# Contacts Between a Nanobody and the Molybdopterin Synthase Sulfur Carrier Subunit

The target was the bacterial molybdopterin synthase sulfur carrier subunit.

Target sequence: MKQIKMLYFAKLKEETGVDSETVSTSAHTAANLYDELRDRYLFSLDSSVTQVAINEEFATMNTELTDGDQVVFIPPVAGG

Starting nanobody sequence, the first parent sequence: DVQLVESGGGLVQAGGSLRVSCAASGRTFSIKVMGWFRQAPGKEREFVAAIRWDSGSSYYADSVKGRFTISRDSAKNTVYLQMNSLKPEDTAVYYCAALPSGGGPVATRLEESNYWGQGTQVTVSS

Computed backbone of the complex, before any changes:
Amino acid sequence: MKQIKMLYFAKLKEETGVDSETVSTSAHTAANLYDELRDRYLFSLDSSVTQVAINEEFATMNTELTDGDQVVFIPPVAGG
Amino acid sequence: DVQLVESGGGLVQAGGSLRVSCAASGRTFSIKVMGWFRQAPGKEREFVAAIRWDSGSSYYADSVKGRFTISRDSAKNTVYLQMNSLKPEDTAVYYCAALPSGGGPVATRLEESNYWGQGTQVTVSS
């Protein structure tokens, strides 16, 4: 089990009800973690349109998670 | 307040299909999530499915995944549960629940909700 520090913004903050939380997870990748949280909170946004940042650097959803990582899921930029 | 009324329950043979409905009335504009639970005789009430009202995002318990489909008709303030490939173990009273606001884990929040219907009986004969 890894401890991942989640930060939530915008719609994800609304749907989780918190700014942040520490999640204990066996998820291997960022995508696996997103799907776990989407099932828990019924996220409106699909993982295929969401970007991820890990430890303040943009990453891919296939990026492997490491214990202690800070993860932020980022919705697509409007107008882009 | 919100009032929920289930309908559409009945007796059906194993392998059959049935659709149950839950109509919401009252302060329905505040509803964010609706869901279904069921309780079989001698068992604890269990989560079946939930749908987010604005997006239609849905989630299913593993025991019904691939057989049941939750949907909504926002014009009628109604959520549906289409139950296919029914098994005798699906026999239960099916309850509708609603979350009018707030974030958090959906199944837990629905189970703790103050807004429940009275239930509709679904009986699957073998």

Every structure and every outcome below was computed rather than measured, so whether any of these designs really binds is unknown. Residues are numbered sequentially along each chain as shown.

## Arg52 and its neighbors in CDR2 and CDR3

The first variant combined R52G in CDR2 with V106T in CDR3. It ranked far worse than the parent sequence. In the parent, the binder's Arg52 formed a salt bridge with the target's Glu15, lay against Glu15 and Leu42, and hydrogen-bonded to the backbone of Tyr41 and Leu42. Val106 paired backbone to backbone with Arg40 and rested on Tyr41 and Leu42. The variant's complex could not be predicted with confidence, so its new contacts are unknown. Glycine has no side chain to replace arginine's charge, which probably contributed, but the two replacements were not separated.

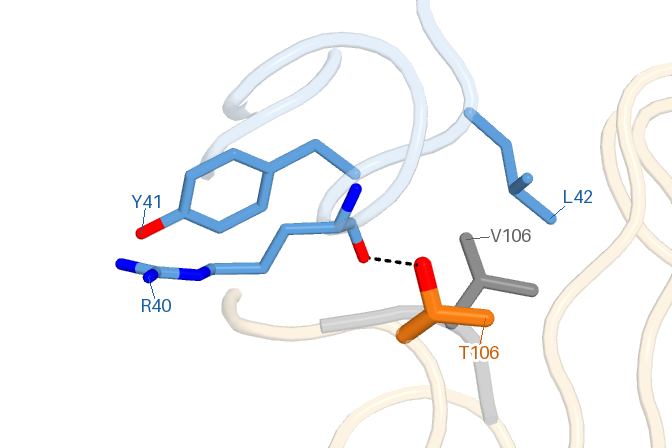
Replacement V106T near target residues Arg40, Tyr41 and Leu42, with the old side chain in gray, the new one in orange and the target in blue. Only one of the repeated predictions is pictured each time, with dashes for its possible hydrogen bonds; a bond that most other predictions lack is treated as absent in the text.

The next variant, built on the same parent, carried K32Y in CDR1, S55G and S58T in CDR2, and G103L in CDR3. Predicted affinity decreased sharply. Lys32 had no steady contact with the target, Ser58 touched Leu42 only lightly, and Gly103 lay at the margin of Glu14, Glu15, Thr16 and Gly17. Ser55 did more, hydrogen-bonding to Ser44 and resting against it. Glycine cannot offer that hydroxyl, a plausible part of the loss. No reliable arrangement was predicted for the variant, and the four replacements cannot be ranked against one another.

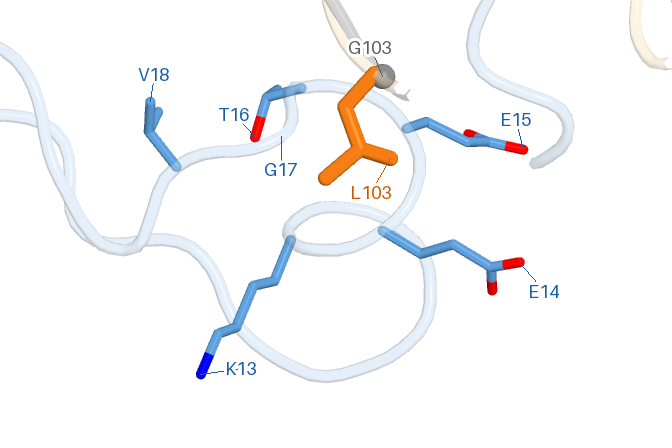
Replacement G103L, laid onto the parent's pose, near target residues Glu14, Glu15, Thr16 and Gly17.

R52M and S57Q, both in CDR2, were then introduced together into the unchanged parent. The pair underperformed it in silico by a wide margin. Besides the Arg52 contacts already described, the parent had a hydrogen bond from the side chain of Ser57 to the backbone of Phe43. Methionine is long but uncharged, so it could not have kept the salt bridge with Glu15; this may explain much of the drop. The effect of glutamine at 57 remains unresolved, because the modelled complex was too uncertain to read.

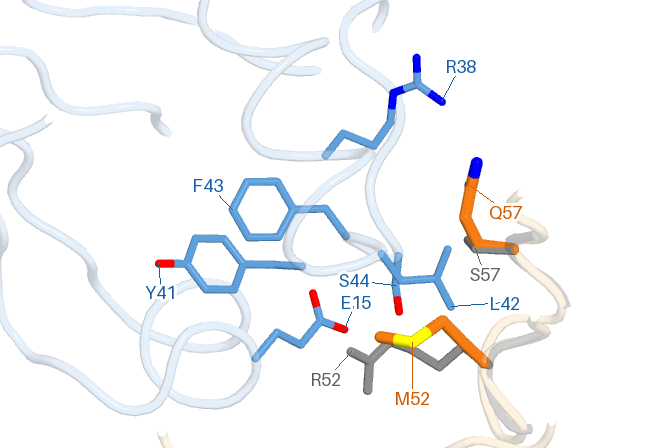
Replacements R52M and S57Q, laid onto the parent's pose, near target residues Glu15, Leu42, Phe43 and Ser44.

## CDR3 from Pro100 to Val106, with CDR2 alongside

P100L was a single replacement in CDR3. Its predicted affinity was higher than the parent's, and Leu100 was carried forward in a new parent sequence. Neither the old proline nor the new leucine made a steady contact with the target. The contacts at this position therefore do not explain the gain. Because nothing else changed, the improvement does belong to this replacement, even though its cause is not visible.

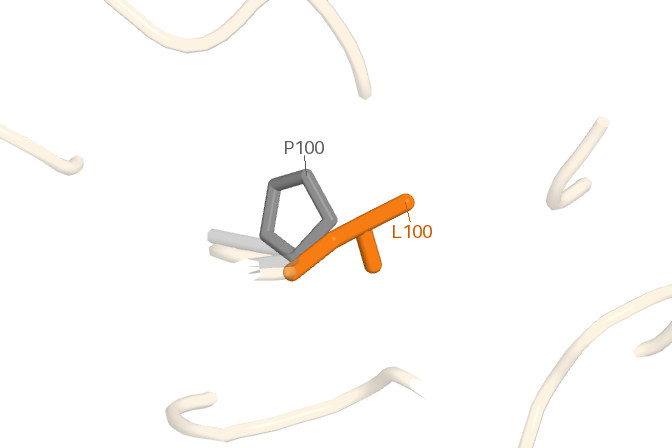
Replacement P100L in CDR3, with no target residue close enough to be drawn.

On the Leu100 parent, one variant joined R52K and S57F in CDR2 to G104F and V106I in CDR3. It ranked far worse, and the parent was kept. Ser57 now rested on Leu42 as well as hydrogen-bonding to the backbone of Phe43, while Gly104 paired backbone to backbone with Glu15 and Thr16. Lysine preserves the positive charge at 52, and isoleucine resembles valine. Phenylalanine, however, is bulky at both 57 and 104, and crowding is one possible reason for the loss. With no dependable pose, the four effects could not be divided.

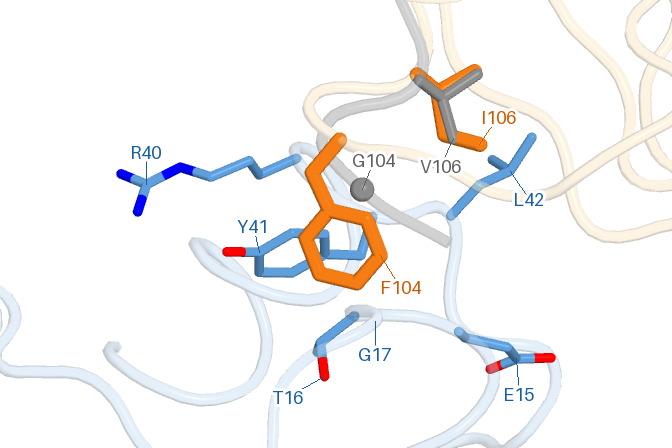
Replacements G104F and V106I, laid onto the parent's pose, near target residues Glu15, Thr16, Arg40, Tyr41 and Leu42.

The same parent next received R52N and S58D in CDR2 with G103S and P105D in CDR3. The predicted effect was strongly harmful, so none of the four was retained. Arg52 had held its salt bridge and backbone hydrogen bonds, and Pro105 had rested on Arg40 and Tyr41. Ser58 and Gly103 had made only light contacts. Asparagine is shorter than arginine and uncharged, so the link to Glu15 was probably lost. The model gave no trustworthy view of the new side chains, and the share of each replacement is unknown.

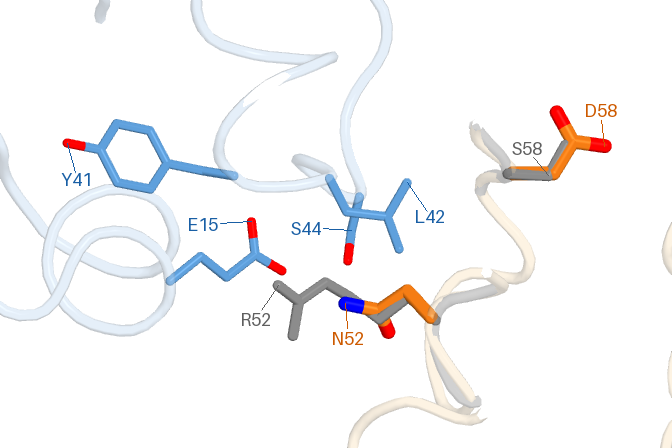
Replacements R52N and S58D, laid onto the parent's pose, near target residues Glu15, Tyr41 and Leu42.

## CDR2 beside Asp39 and Leu42

Y59E changed one CDR2 residue of the Leu100 parent. The variant ranked worse, and tyrosine was kept. Tyr59 had rested against the target's Asp39 and Leu42. Glu59 still reached both residues, but it brought a negative charge close to the negative charge of Asp39. Repulsion between the two acids is the likely reason for the lower predicted affinity. Here the surface contact survived while its chemistry became less favorable.

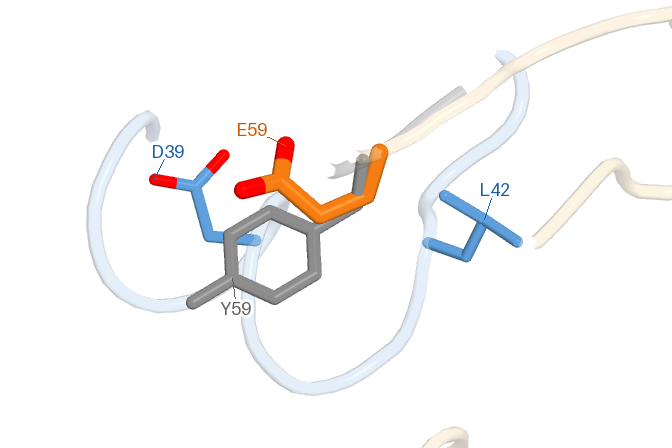
Replacement Y59E near target residues Asp39 and Leu42.

I51E was another single replacement in CDR2. Its predicted affinity was much lower, and the parent again stood. Ile51 had only brushed Leu42, so the size of the loss exceeds what its direct contact would suggest. Glutamate puts a charge where a nonpolar side chain had been next to nonpolar Leu42, which may have been unfavorable. With no confident placement of the variant, that explanation stays tentative.

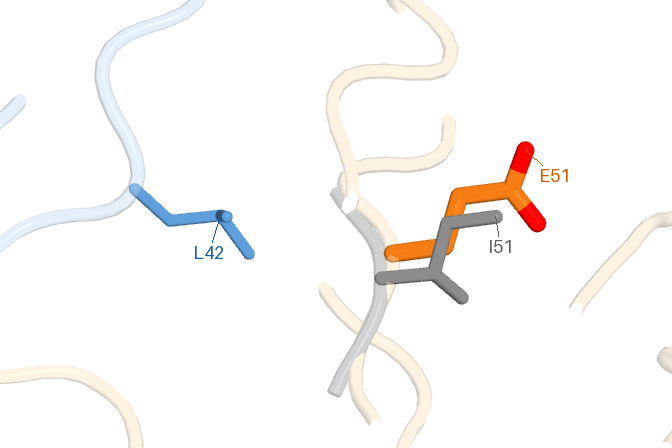
Replacement I51E near target residue Leu42.

A further variant of the Leu100 parent carried R52G, D54S and S57R in CDR2, plus G104W in CDR3. It underperformed the parent by a large margin in silico and was set aside. Two salt bridges were at stake: Arg52 with Glu15, and Asp54 with the target's Lys11. Neither glycine nor serine carries the charge needed to maintain them, a probable source of loss. Ser57 and Gly104 also changed from small residues to large ones. The complex was not confidently modelled, and the contributions remain entangled.

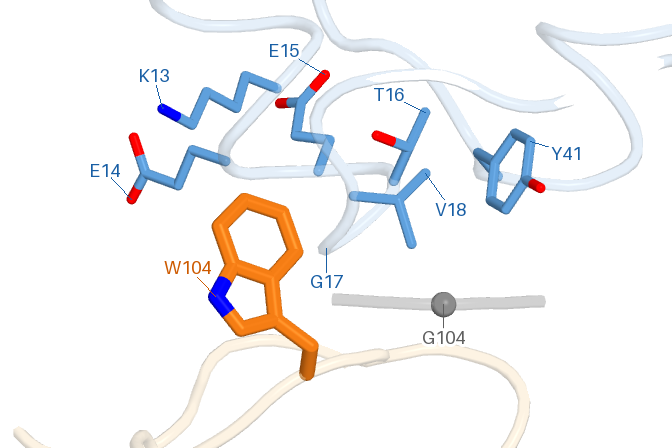
Replacement G104W, laid onto the parent's pose, near target residues Glu14, Glu15, Thr16 and Tyr41.

## Positions at the margins of the contact

M34V in CDR1, S58T in CDR2, and S101D and T108E in CDR3 were made together. The set was predicted to be helpful, and all four joined Leu100 in the new parent sequence. Positions 34, 101 and 108 had no steady target contact before or after. Residue 58 touched Leu42 lightly as serine and did so again as threonine. The recorded contacts therefore offer no explanation for the gain, and no single replacement can claim it. Threonine at 58 was at least compatible with improvement in this combination.

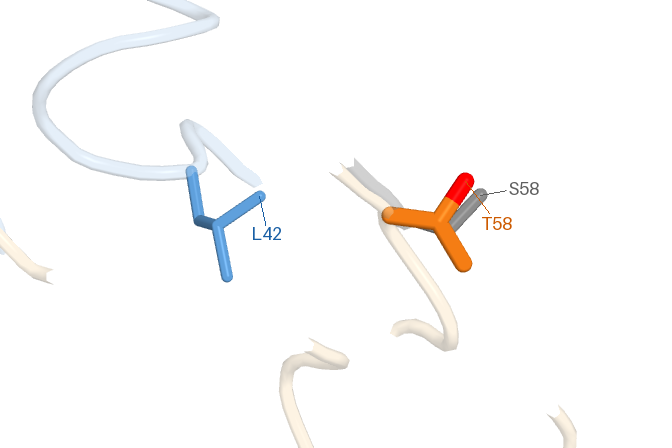
Replacement S58T near target residue Leu42.

## Asp54, Gly103 and the target's charged helix

The updated parent was tested with D54S in CDR2 and G103A in CDR3. Predicted affinity decreased, and neither replacement was carried forward. Asp54 had formed a salt bridge with Lys11; Ser54 had no steady contact with the target. Position 103 kept the same light contact with Glu14, Glu15, Thr16 and Gly17 after gaining alanine's methyl group. Loss of the charge pair is thus the more likely reason, although the variant did not isolate it.

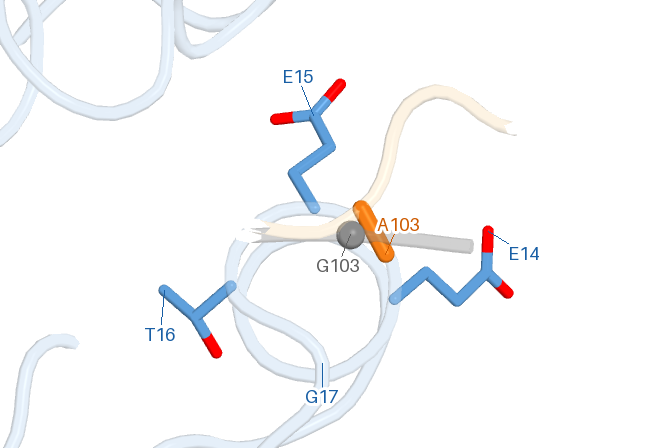
Replacement G103A near target residues Glu14, Glu15, Thr16 and Gly17.

G103D then altered that CDR3 position alone. The variant ranked far worse, leaving Gly103 in the parent. Glycine had made slight contact with a stretch containing two acids, Glu14 and Glu15. Aspartate would add a third negative charge nearby, so repulsion is a reasonable inference. The predicted complex was too uncertain to show where the new side chain settled.

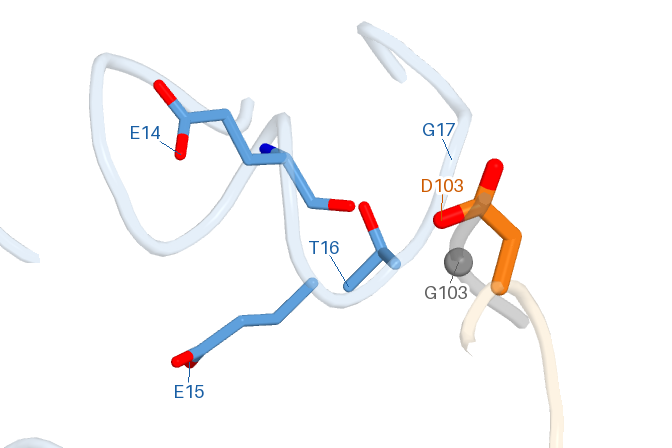
Replacement G103D near target residues Glu14, Glu15, Thr16 and Gly17.

## Arg52, Ser55 and Gly104

R52I was made by itself in the current parent. Predicted affinity fell sharply, and arginine was retained. The parent's Arg52 combined a salt bridge to Glu15, hydrogen bonds to the backbone of Tyr41 and Leu42, and contact with Leu42. Isoleucine is nonpolar and could supply neither the charge nor the hydrogen bonds, which probably accounts for the loss. No confident new pose was available, but this variant did isolate position 52.

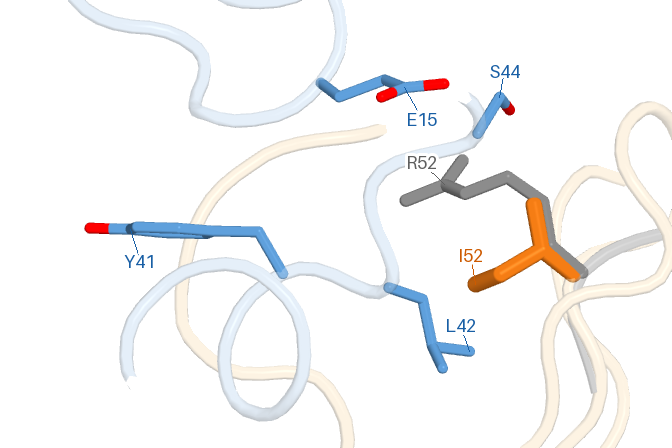
Replacement R52I, laid onto the parent's pose, near target residues Glu15, Tyr41 and Leu42.

S55V in CDR2 was paired with G104N in CDR3. The pair was predicted to be severely harmful, so the parent did not change. Ser55 had hydrogen-bonded to Ser44, and Gly104 had paired through its backbone with Glu15 and Thr16. Valine has no hydroxyl with which to replace serine's hydrogen bond, a likely contributor. Whether asparagine disturbed the neighboring backbone pairing could not be determined from the unreliable model.

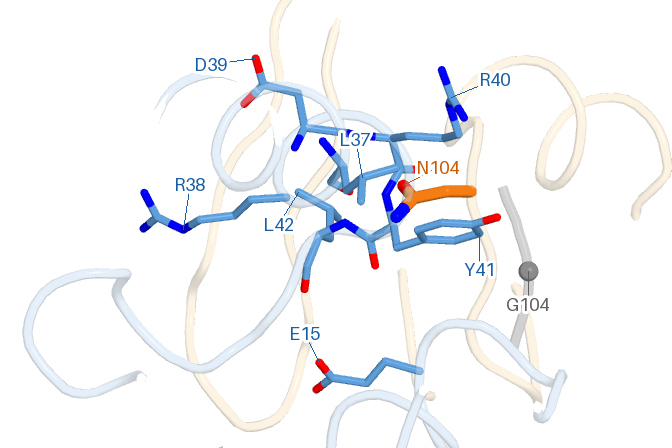
Replacement G104N, laid onto the parent's pose, near target residues Glu15, Arg40 and Tyr41.

## Position 59 and the edge of CDR3

Y59N in CDR2 and E111Q in CDR3 were introduced together. The variant outperformed its parent in silico, and both replacements were carried forward. Tyr59 had rested on Asp39; Asn59 hydrogen-bonded to the backbone of Asp39 and lay against Leu42. Position 111 had no steady target contact with either residue. Ser57, though unchanged, gained a hydrogen bond to Arg38. Asparagine is polar without being charged, so it may suit the site beside Asp39, but the gain was not isolated from E111Q.

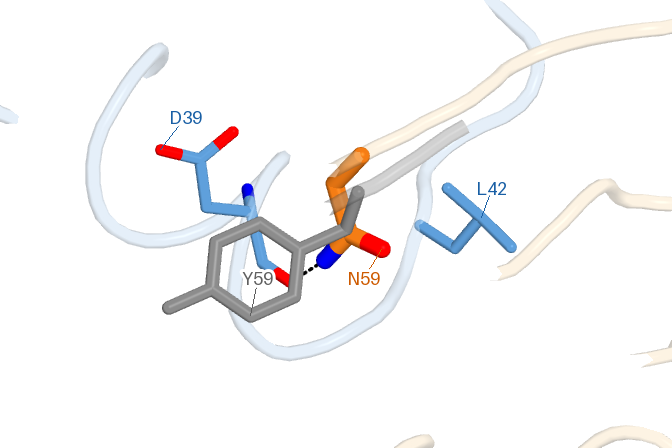
Replacement Y59N near target residues Asp39 and Leu42.

G102Y placed a large aromatic residue in CDR3 of this newest parent. It was predicted to be harmless, ranking about the same, and was not carried forward. Gly102 had only grazed Glu14 and Glu15, whereas Tyr102 rested on Glu14. Elsewhere, Ser57 lost its hydrogen bond to the backbone of Ser44, Asn59 lost contact with Leu42, and Gly104 lost its backbone pairing with Glu15. The new contact and these losses may have roughly offset each other.

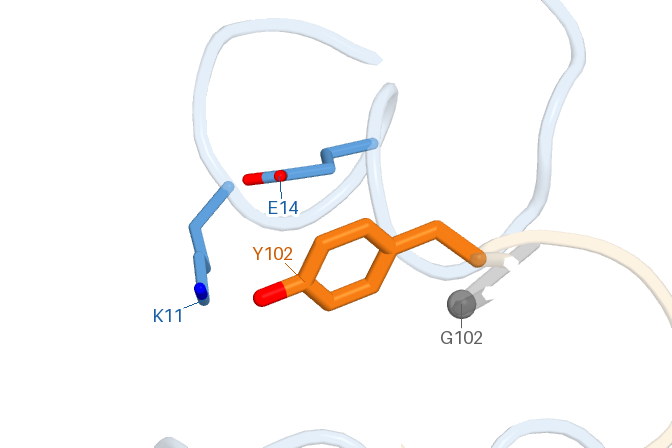
Replacement G102Y near target residues Lys11 and Glu14.

## The selected sequence

The best-ranked design was the parent containing M34V, S58T, Y59N, P100L, S101D, T108E and E111Q. It ranked far better than the starting sequence, with moderate confidence in its predicted interface.

Final nanobody sequence: DVQLVESGGGLVQAGGSLRVSCAASGRTFSIKVVGWFRQAPGKEREFVAAIRWDSGSTNYADSVKGRFTISRDSAKNTVYLQMNSLKPEDTAVYYCAALLDGGGPVAERLQESNYWGQGTQVTVSS

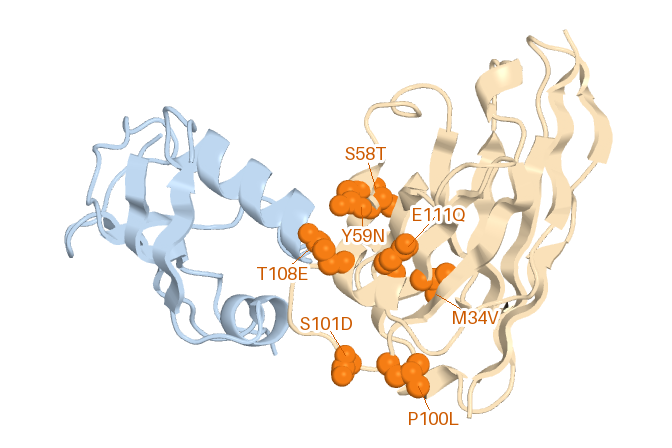
The final complex, with the target in pale blue, the binder in pale orange and the side chains that differ from the start as orange spheres.

## What this target wants from a binder

The predictions favor arginine at 52, facing Glu15, Tyr41 and Leu42. Every replacement tried there accompanied a large loss, and isoleucine did so alone. They also favor an acid at 54 to meet Lys11, though serine there was tested only alongside other changes.

Small hydroxyl side chains appear to suit 55 and 57, near Ser44 and Phe43; the evidence comes from combined variants. Position 51 favors a nonpolar residue over glutamate. At 59, uncharged asparagine looks promising, while glutamate is best avoided beside Asp39.

In CDR3, glycine is the safest choice at 103, where aspartate alone was strongly unfavorable. Keeping Gly104, Pro105 and Val106 is prudent, since they supply backbone pairing and contacts around Arg40 and Tyr41, but their individual importance was not isolated. Position 102 tolerated tyrosine without a predicted gain.

Finally, residues outside the contact still matter: P100L improved the ranking alone, for reasons the contacts do not reveal.